Interviewer: What chemical problem does this site pose?

Designer: The target, ATP synthase subunit delta from Profftella, presents helices where greasy side chains lie among charged ones. A binder has to cover the former without stranding the latter away from water. The structures and binding effects described here are all computed, and none is measured.

Interviewer: The target sequence is: MIDISTIARPYSKALFNFAKDYKKIEFWNKLITKIEKIIKKISIKYPNILIFSKYSVLPNVELIKIITNALKKYSNNHVKNFVSILVIKKRLFLLPEIIIQFNIMKNKYENVNNIKIVSAYTLTNEQLSDLIFCLEKKFNFKLRASVIIDKSLIGGLRLIIKDKVFDFSIYTKLKKLHSTLMIH

The starting minibinder, our current lead, is: SKFLKELLDYIFQLFDKGSEKEEELPEIGKKMIKNPSEKLSKEFDKTFKKYLRNMKNYSKALAILFSGKFDQDDKDAFEDVKKNSGLDD

This is the structural model for those sequences.
């Protein structure tokens, strides 16, 4: 059985390369997210539009029209062409995976690093923004953050960037102090 | 062993063929986003079918390799991979 990432890869690469060539990577990144939201709303009203091998009760032309009309000012000929490709070839179900792969290629192209913030306590949006700003300035990289709450931390933060772990927890600080005292 | 060598050779051939399709398909798709046509759509579908067949056989060959048993079931499965791969076409 071929996994969904393999099926989606030609589509995500085609879109990313198109977006890159036209210098519209941010436009397309926002657009494909909007399309996914539109598809979720349509699937409530019209079940089976995402079914891999089955055609819904909507003709392709009507489905394309509904999606492009819902995109409003973001809809142009290239957007319509992309939507049409996915609808006609019955590949709308790939869109979540296309978004994931597009962002991976975007991050590699723009040298953006994902950061995982593990916090003992909930961070306010301001605290998170300040932290990210400081880290981007210190490391000279754009960062995309996800936050995970782990109450087993004895206070503080753990940062994970490109498989490297920066642990600011009190527990790790105490362990480092102990290790330093054990070195002659 | 002769089986392991032949299996590895086929895995590399399937990888190379898949890499060709992974470059070819996005270029056809990019052209379709720019200027769609029935010719491009048919070309994409034909190439996509070959891509999926290649990736399915590549996954099967890897499963045989990582089983490590190389028993008759594995040898029969490898003959099936060779039969369905399209590499000799």
């Amino acid at each position: 059985m071929i996994d969904i990432s393999t099926i989606a890869r030609p589509y995500s690469k085609a879109l990313f390369n198109f977006a890159k060539d036209y210098k519209k990577i941010e436009f397309w990144n926002k657009l494909i997210t909007k399309i996914e939201k539109i598809i979720k709303k349509i699937s409530i009203k019209y079940p089976n539009i995402l079914i891999f091998s089955k055609y819904s009760v909507l003709p392709n032309v009507e489905l394309i029209k509904i999606i492009t009309n819902a995109l409003k000012k973001y809809s142009n000929n290239h957007v319509k062409n992309f939507v049409s490709i996915l609808v006609i070839k019955k590949r709308l179900f790939l869109l979540p995976e296309i978004i994931i792969q597009f962002n991976i290629m975007k991050n590699k192209y723009e040298n953006v690093n994902n950061i995982k913030i593990v916090s003992a306590y909930t961070l306010t949006n301001e605290q998170l923004s300040d932290l990210i700003f400081c880290l981007e300035k210190k490391f000279n990289f754009k960062l995309r953050a996800s936050v995970i709450i782990d109450k087993s931390l004895i206070g503080g933060l753990r940062l994970i960037i490109k498989d490297k772990v920066f642990d600011f927890s009190i527990y790790t600080k105490l362990k480092k102090l102990h290790s330093t005292l054990m070195i002659h | 062993s002769k089986f392991l060598k032949e299996l590895l050779d086929y895995i590399f051939q399937l990888f190379d063929k898949g890499s060709e399709k992974e470059e070819e398909l996005p270029e056809i798709g990019k052209k379709m986003i720019k200027n769609p046509s029935e010719k491009l759509s048919k070309e994409f579908d034909k190439t996509f079918k070959k891509y999926l067949r290649n990736m399915k056989n590549y996954s099967k060959a890897l499963a045989i390799l990582f089983s490590g048993k190389f028993d008759q079931d594995d040898k029969d499965a490898f003959e099936d991979v060779k039969k369905n791969s399209g590499l000799d076409d």

What does glutamine in place of the binder's Leu52 do?

Designer: Leu52, on the binder's second helix, only grazes the target's Ile2 and Ile7. The substitution is predicted to be tolerated, and the lead stays. Glutamine rests against Ile2, while binder Leu4 gains contact with target Leu181. This position seems not to need a greasy residue.

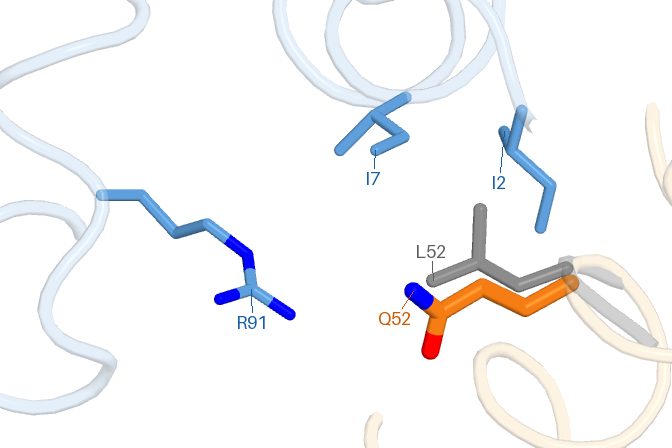
Glutamine (orange) in place of Leu52 (gray), with the target's Ile2, Ile7 and Arg91 in blue. Only one of the repeated predictions is pictured each time, with dashes for its possible hydrogen bonds; the text follows the consensus of the predictions, so the two can differ.

Interviewer: And glutamine in place of Met32?

Designer: Met32, on the first helix, lies against target Ile85. The substitution is expected to hurt badly. No reliable bound arrangement emerges, probably because a polar amide makes a poor partner for isoleucine's hydrocarbon.

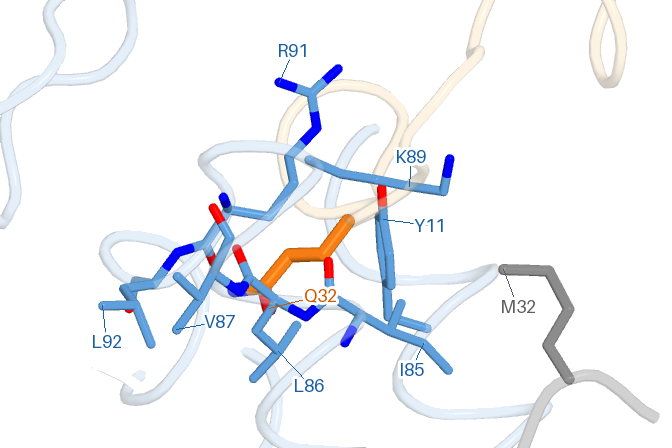
Glutamine in place of Met32, overlaid on the earlier pose near target Tyr11, Ile85 and Lys89.

Interviewer: What about leucine in place of Lys34?

Designer: This first-helix lysine brushes the target's Phe18, Tyr22, His78 and Asn81. The prediction comes out about level, so the lead is unchanged. Leucine settles against Phe18 and His78, but that contact apparently brings no net benefit.

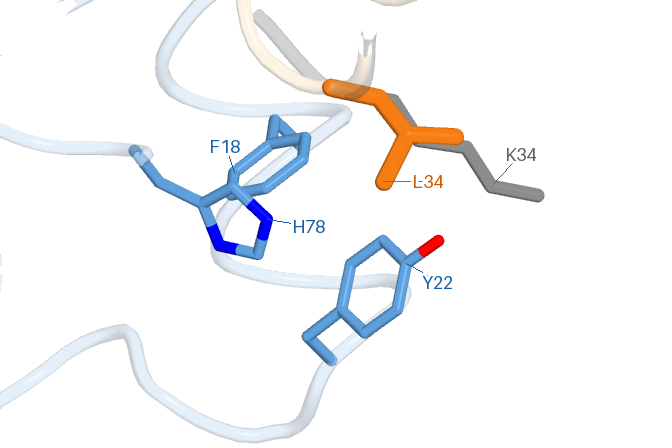
Leucine in place of Lys34, with target Phe18, Tyr22 and His78.

Interviewer: How does arginine in place of Tyr51 fare?

Designer: From the second helix, Tyr51 leans on the target's Thr6 and Pro10 and hydrogen-bonds to Arg9 and the Thr6 backbone. Arginine comes out far behind in the prediction. It holds no stable contact and the binder shifts: its Glu22 loses a salt bridge to target Arg9, though its Glu23 gains one to target Lys13. Losing the ring and adding positive charge near Arg9 probably both matter.

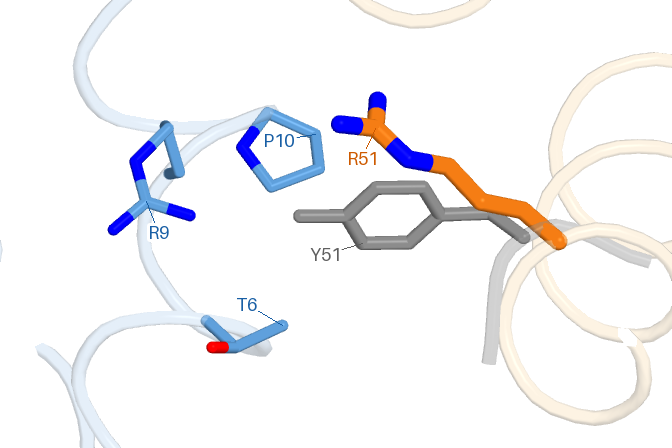
Arginine in place of Tyr51, with target Thr6, Arg9 and Pro10.

Interviewer: What happens with asparagine in place of Asp45?

Designer: Asp45, on the second helix, forms a salt bridge with target Lys89. The substitution is predicted to be damaging. Asparagine still touches the lysine, but the bridge is gone, and binder Phe44 loses its contact with Lys89 too. Since the shapes are similar, the missing charge is the likely cause.

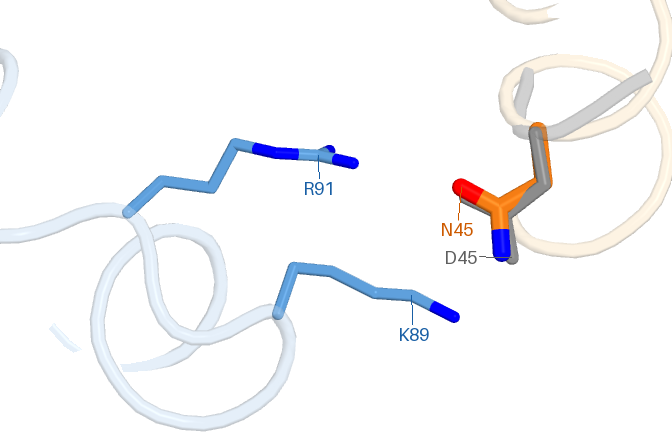
Asparagine in place of Asp45, with target Lys89 and Arg91.

Interviewer: And tyrosine in place of Asp45?

Designer: Giving up the same bridge to target Lys89 for tyrosine is expected to hurt greatly. The binder finds no dependable placement. Presumably the bulky ring adds a problem of fit to the loss of charge.

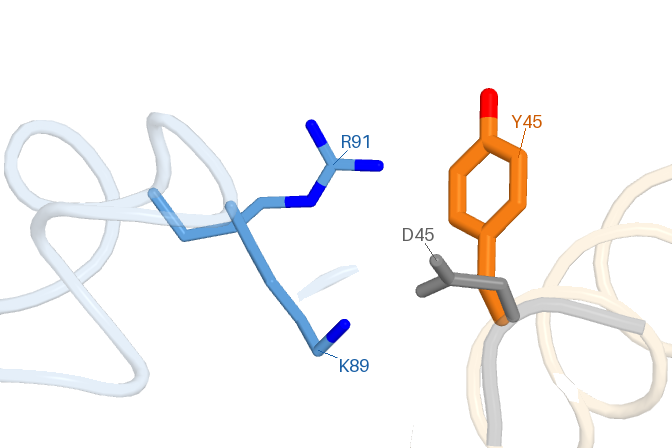
Tyrosine in place of Asp45, overlaid on the earlier pose near target Lys89 and Arg91.

Interviewer: What about aspartate in place of Lys30?

Designer: This first-helix lysine lies along the target's Asn17 and Phe18 and pairs with its Asp21. The variant falls far behind in the prediction, without a convincing bound structure. A short acid likely loses the packing and faces repulsion from Asp21.

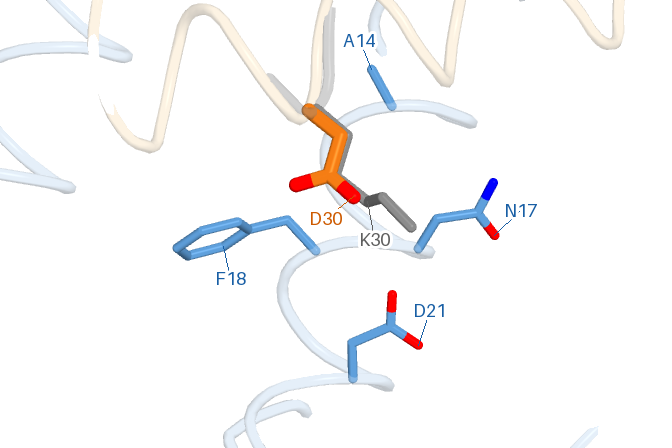
Aspartate in place of Lys30, with target Ala14, Asn17, Phe18 and Asp21.

Interviewer: What does asparagine in place of Ser41 do?

Designer: Ser41, on the second helix, hydrogen-bonds to target Lys89. The substitution is predicted to be neutral and is not kept. Asparagine preserves the bond, and binder Phe48 picks up contact with target Arg91. Either small polar side chain seems adequate.

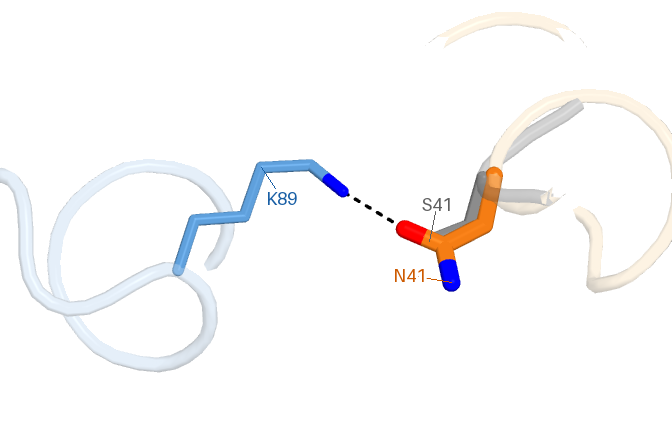
Asparagine in place of Ser41, with target Lys89.

Interviewer: And arginine in place of Asp45?

Designer: The aspartate, again, pairs with target Lys89. Arginine is predicted to be severely damaging, and no trustworthy complex results. It would set positive charge against positive charge. Every replacement tried here removes the acid and fares worse, which suggests that the lysine needs a negative partner.

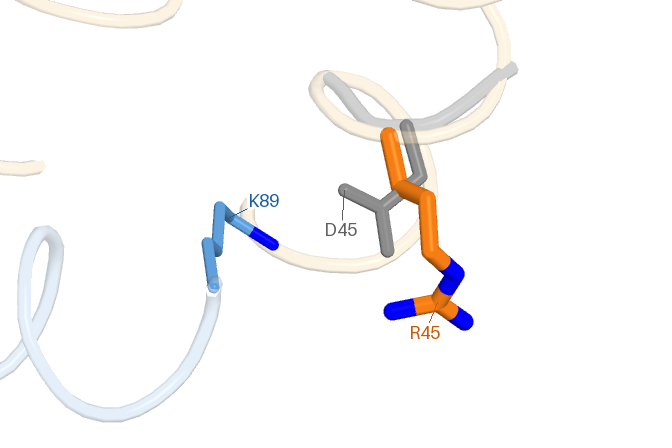
Arginine in place of Asp45, overlaid on the earlier pose near target Lys89.

Interviewer: How about leucine in place of Phe44?

Designer: This second-helix ring sits against the target's Tyr11 and Lys89. Leucine is expected to hurt a great deal. It loses Tyr11 and scarcely reaches Lys89, so being greasy is apparently insufficient without the ring's reach and flat face.

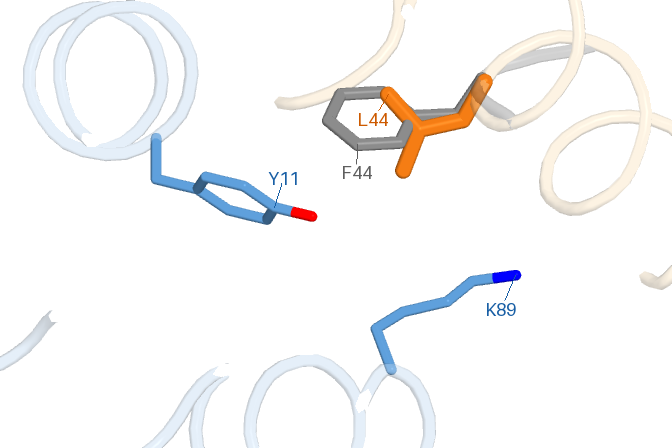
Leucine in place of Phe44, with target Tyr11 and Lys89.

Interviewer: What comes of glutamine in place of Asn57?

Designer: Asn57, on the second helix, has no lasting contact with the target. The variant comes out ahead in the prediction and becomes the current lead. Glutamine has no lasting contact either, so the interface does not explain the gain. Glutamine generally suits helices better than asparagine, which may contribute.

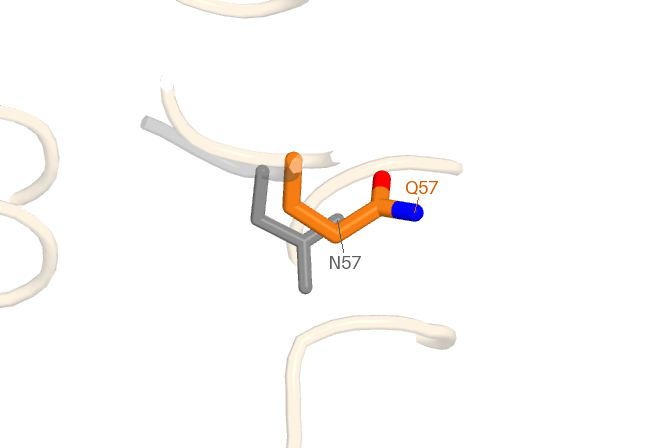
Glutamine in place of Asn57, with no target residue close enough to be drawn.

Interviewer: And asparagine in place of Asp88?

Designer: Asp88 sits in the binder's tail, with no steady partner on the target. Against the lead carrying Gln57, the substitution is predicted to make little difference and is left out. Asparagine also stays unengaged, so this charge seems dispensable.

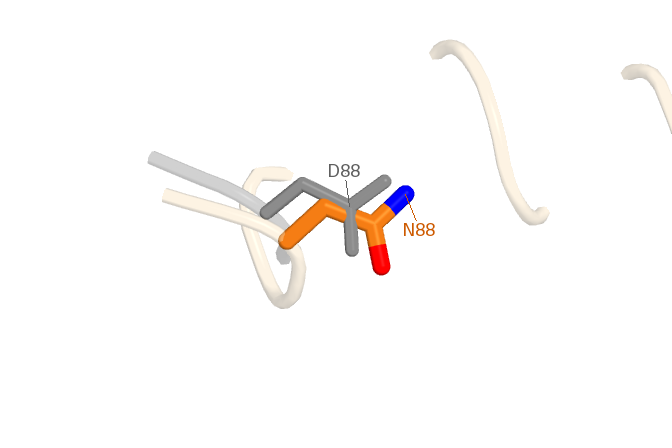
Asparagine in place of Asp88, with no target residue close enough to be drawn.

Interviewer: What about phenylalanine in place of Glu27?

Designer: Glu27, on the first helix, just skims target Asn17. The substitution is expected to hurt. The ring finds no stable partner, so it may simply leave a greasy group exposed where glutamate was comfortable in water.

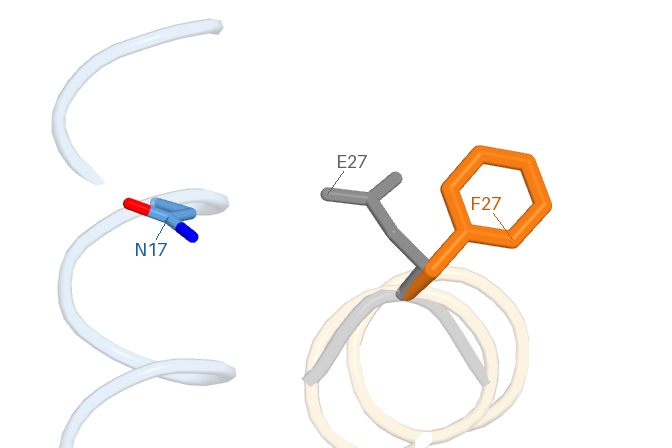
Phenylalanine in place of Glu27, with target Asn17.

Interviewer: How does tyrosine in place of Leu25 fare?

Designer: This first-helix leucine rests on target Pro10. Tyrosine comes out a long way behind in the prediction. It still rests on Pro10, so the contacts leave the loss unexplained, although the larger ring may fit the space poorly.

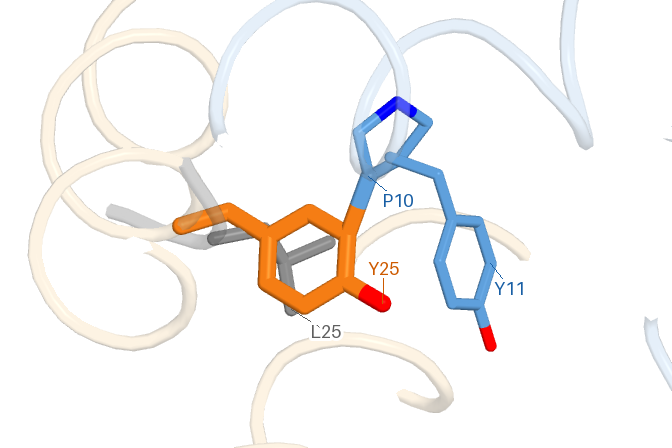
Tyrosine in place of Leu25, with target Pro10 and Tyr11.

Interviewer: And glutamine in place of Phe48?

Designer: From the second helix, Phe48 covers the target's Ile7, Pro10 and Tyr11. The substitution is predicted to be highly damaging. Glutamine hydrogen-bonds to Tyr11 and the Ile7 backbone, and binder Phe44 now reaches Pro10, but binder Tyr51 loses its hold on Pro10 and the target's Thr6 backbone. The new bonds apparently cannot repay the lost hydrophobic cover.

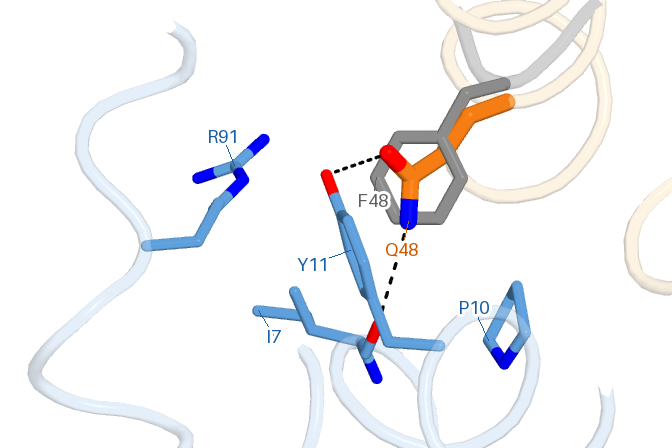
Glutamine in place of Phe48, with target Ile7, Pro10, Tyr11 and Arg91.

Interviewer: What does valine in place of Pro26 do?

Designer: Pro26 lies within the first helix, against the target's Lys13 and Ala14. Valine is predicted to be advantageous and joins Gln57 in the current lead. It keeps only the Lys13 contact, but the binder's Leu4, Lys5 and Leu8 now meet the target's Leu181, Met182 and His178, respectively. Proline cannot donate a backbone hydrogen bond, so replacing it may let the helix settle and bring its early turns onto the target.

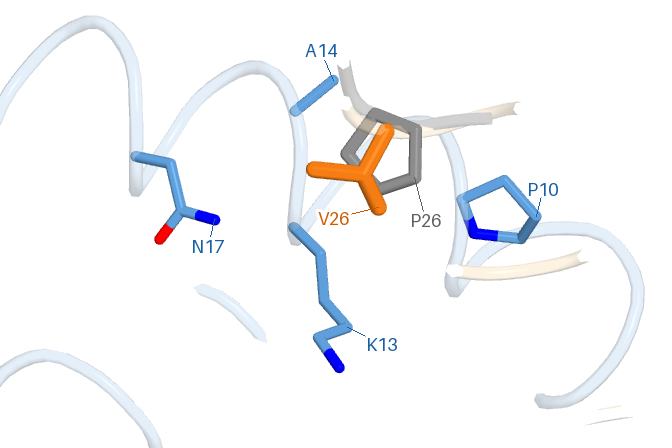
Valine in place of Pro26, with target Pro10, Lys13, Ala14 and Asn17.

Interviewer: And isoleucine in place of Leu62?

Designer: Leu62, on the second helix, lightly touches target Leu174. The prediction is roughly even, so the lead stands. Isoleucine makes no steady contact, and the binder's Lys5 and Asp9 let go of the target's Met182 and His178, respectively. Those interactions seem to matter little.

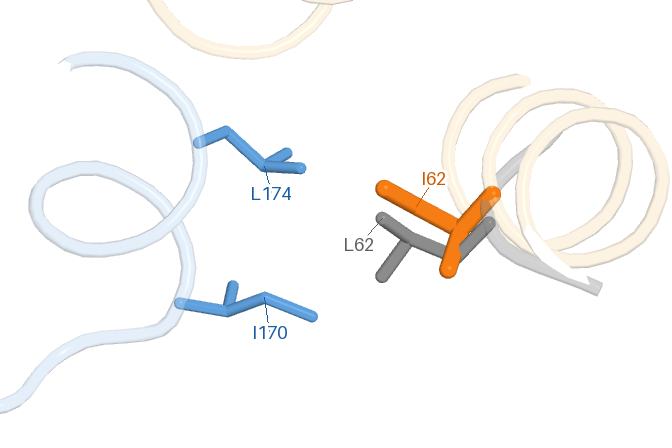
Isoleucine in place of Leu62, with target Ile170 and Leu174.

Interviewer: Which design is best overall?

Designer: The one with glutamine in place of Asn57 and valine in place of Pro26, which comes out far ahead of the start in the prediction, with a confidently modelled interface.

Its sequence is: SKFLKELLDYIFQLFDKGSEKEEELVEIGKKMIKNPSEKLSKEFDKTFKKYLRNMKQYSKALAILFSGKFDQDDKDAFEDVKKNSGLDD

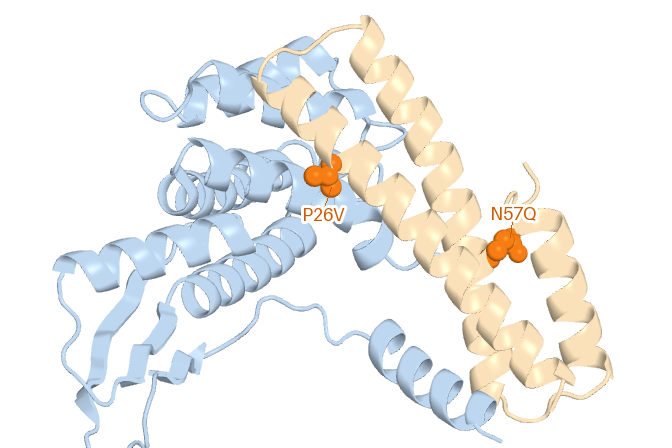
The final complex, with the target pale blue, the binder pale orange and the substituted side chains as orange spheres.

Interviewer: So what does this target want from a binder?

Designer: The predictions favor aromatic rings at binder positions 44, 48 and 51, over the target's stretch from Thr6 to Tyr11, with leucine at 25 on Pro10 and methionine at 32 on Ile85. They favor opposite charges: binder Asp45 facing target Lys89, and binder Lys30 facing target Asp21. The final model also sets binder Ile33 against target Phe18 and Phe82, and binder Phe12 against target Tyr171 and Leu174, though neither position is varied.

Valine at 26 and glutamine at 57 are preferred, possibly for the sake of the binder's own helices, while positions 34, 41, 52, 62 and 88 accept the alternatives tried. The predictions argue against facing like charges, polar amides at 32 or 48, a smaller side chain at 44, and rings at 25, 27 or 45.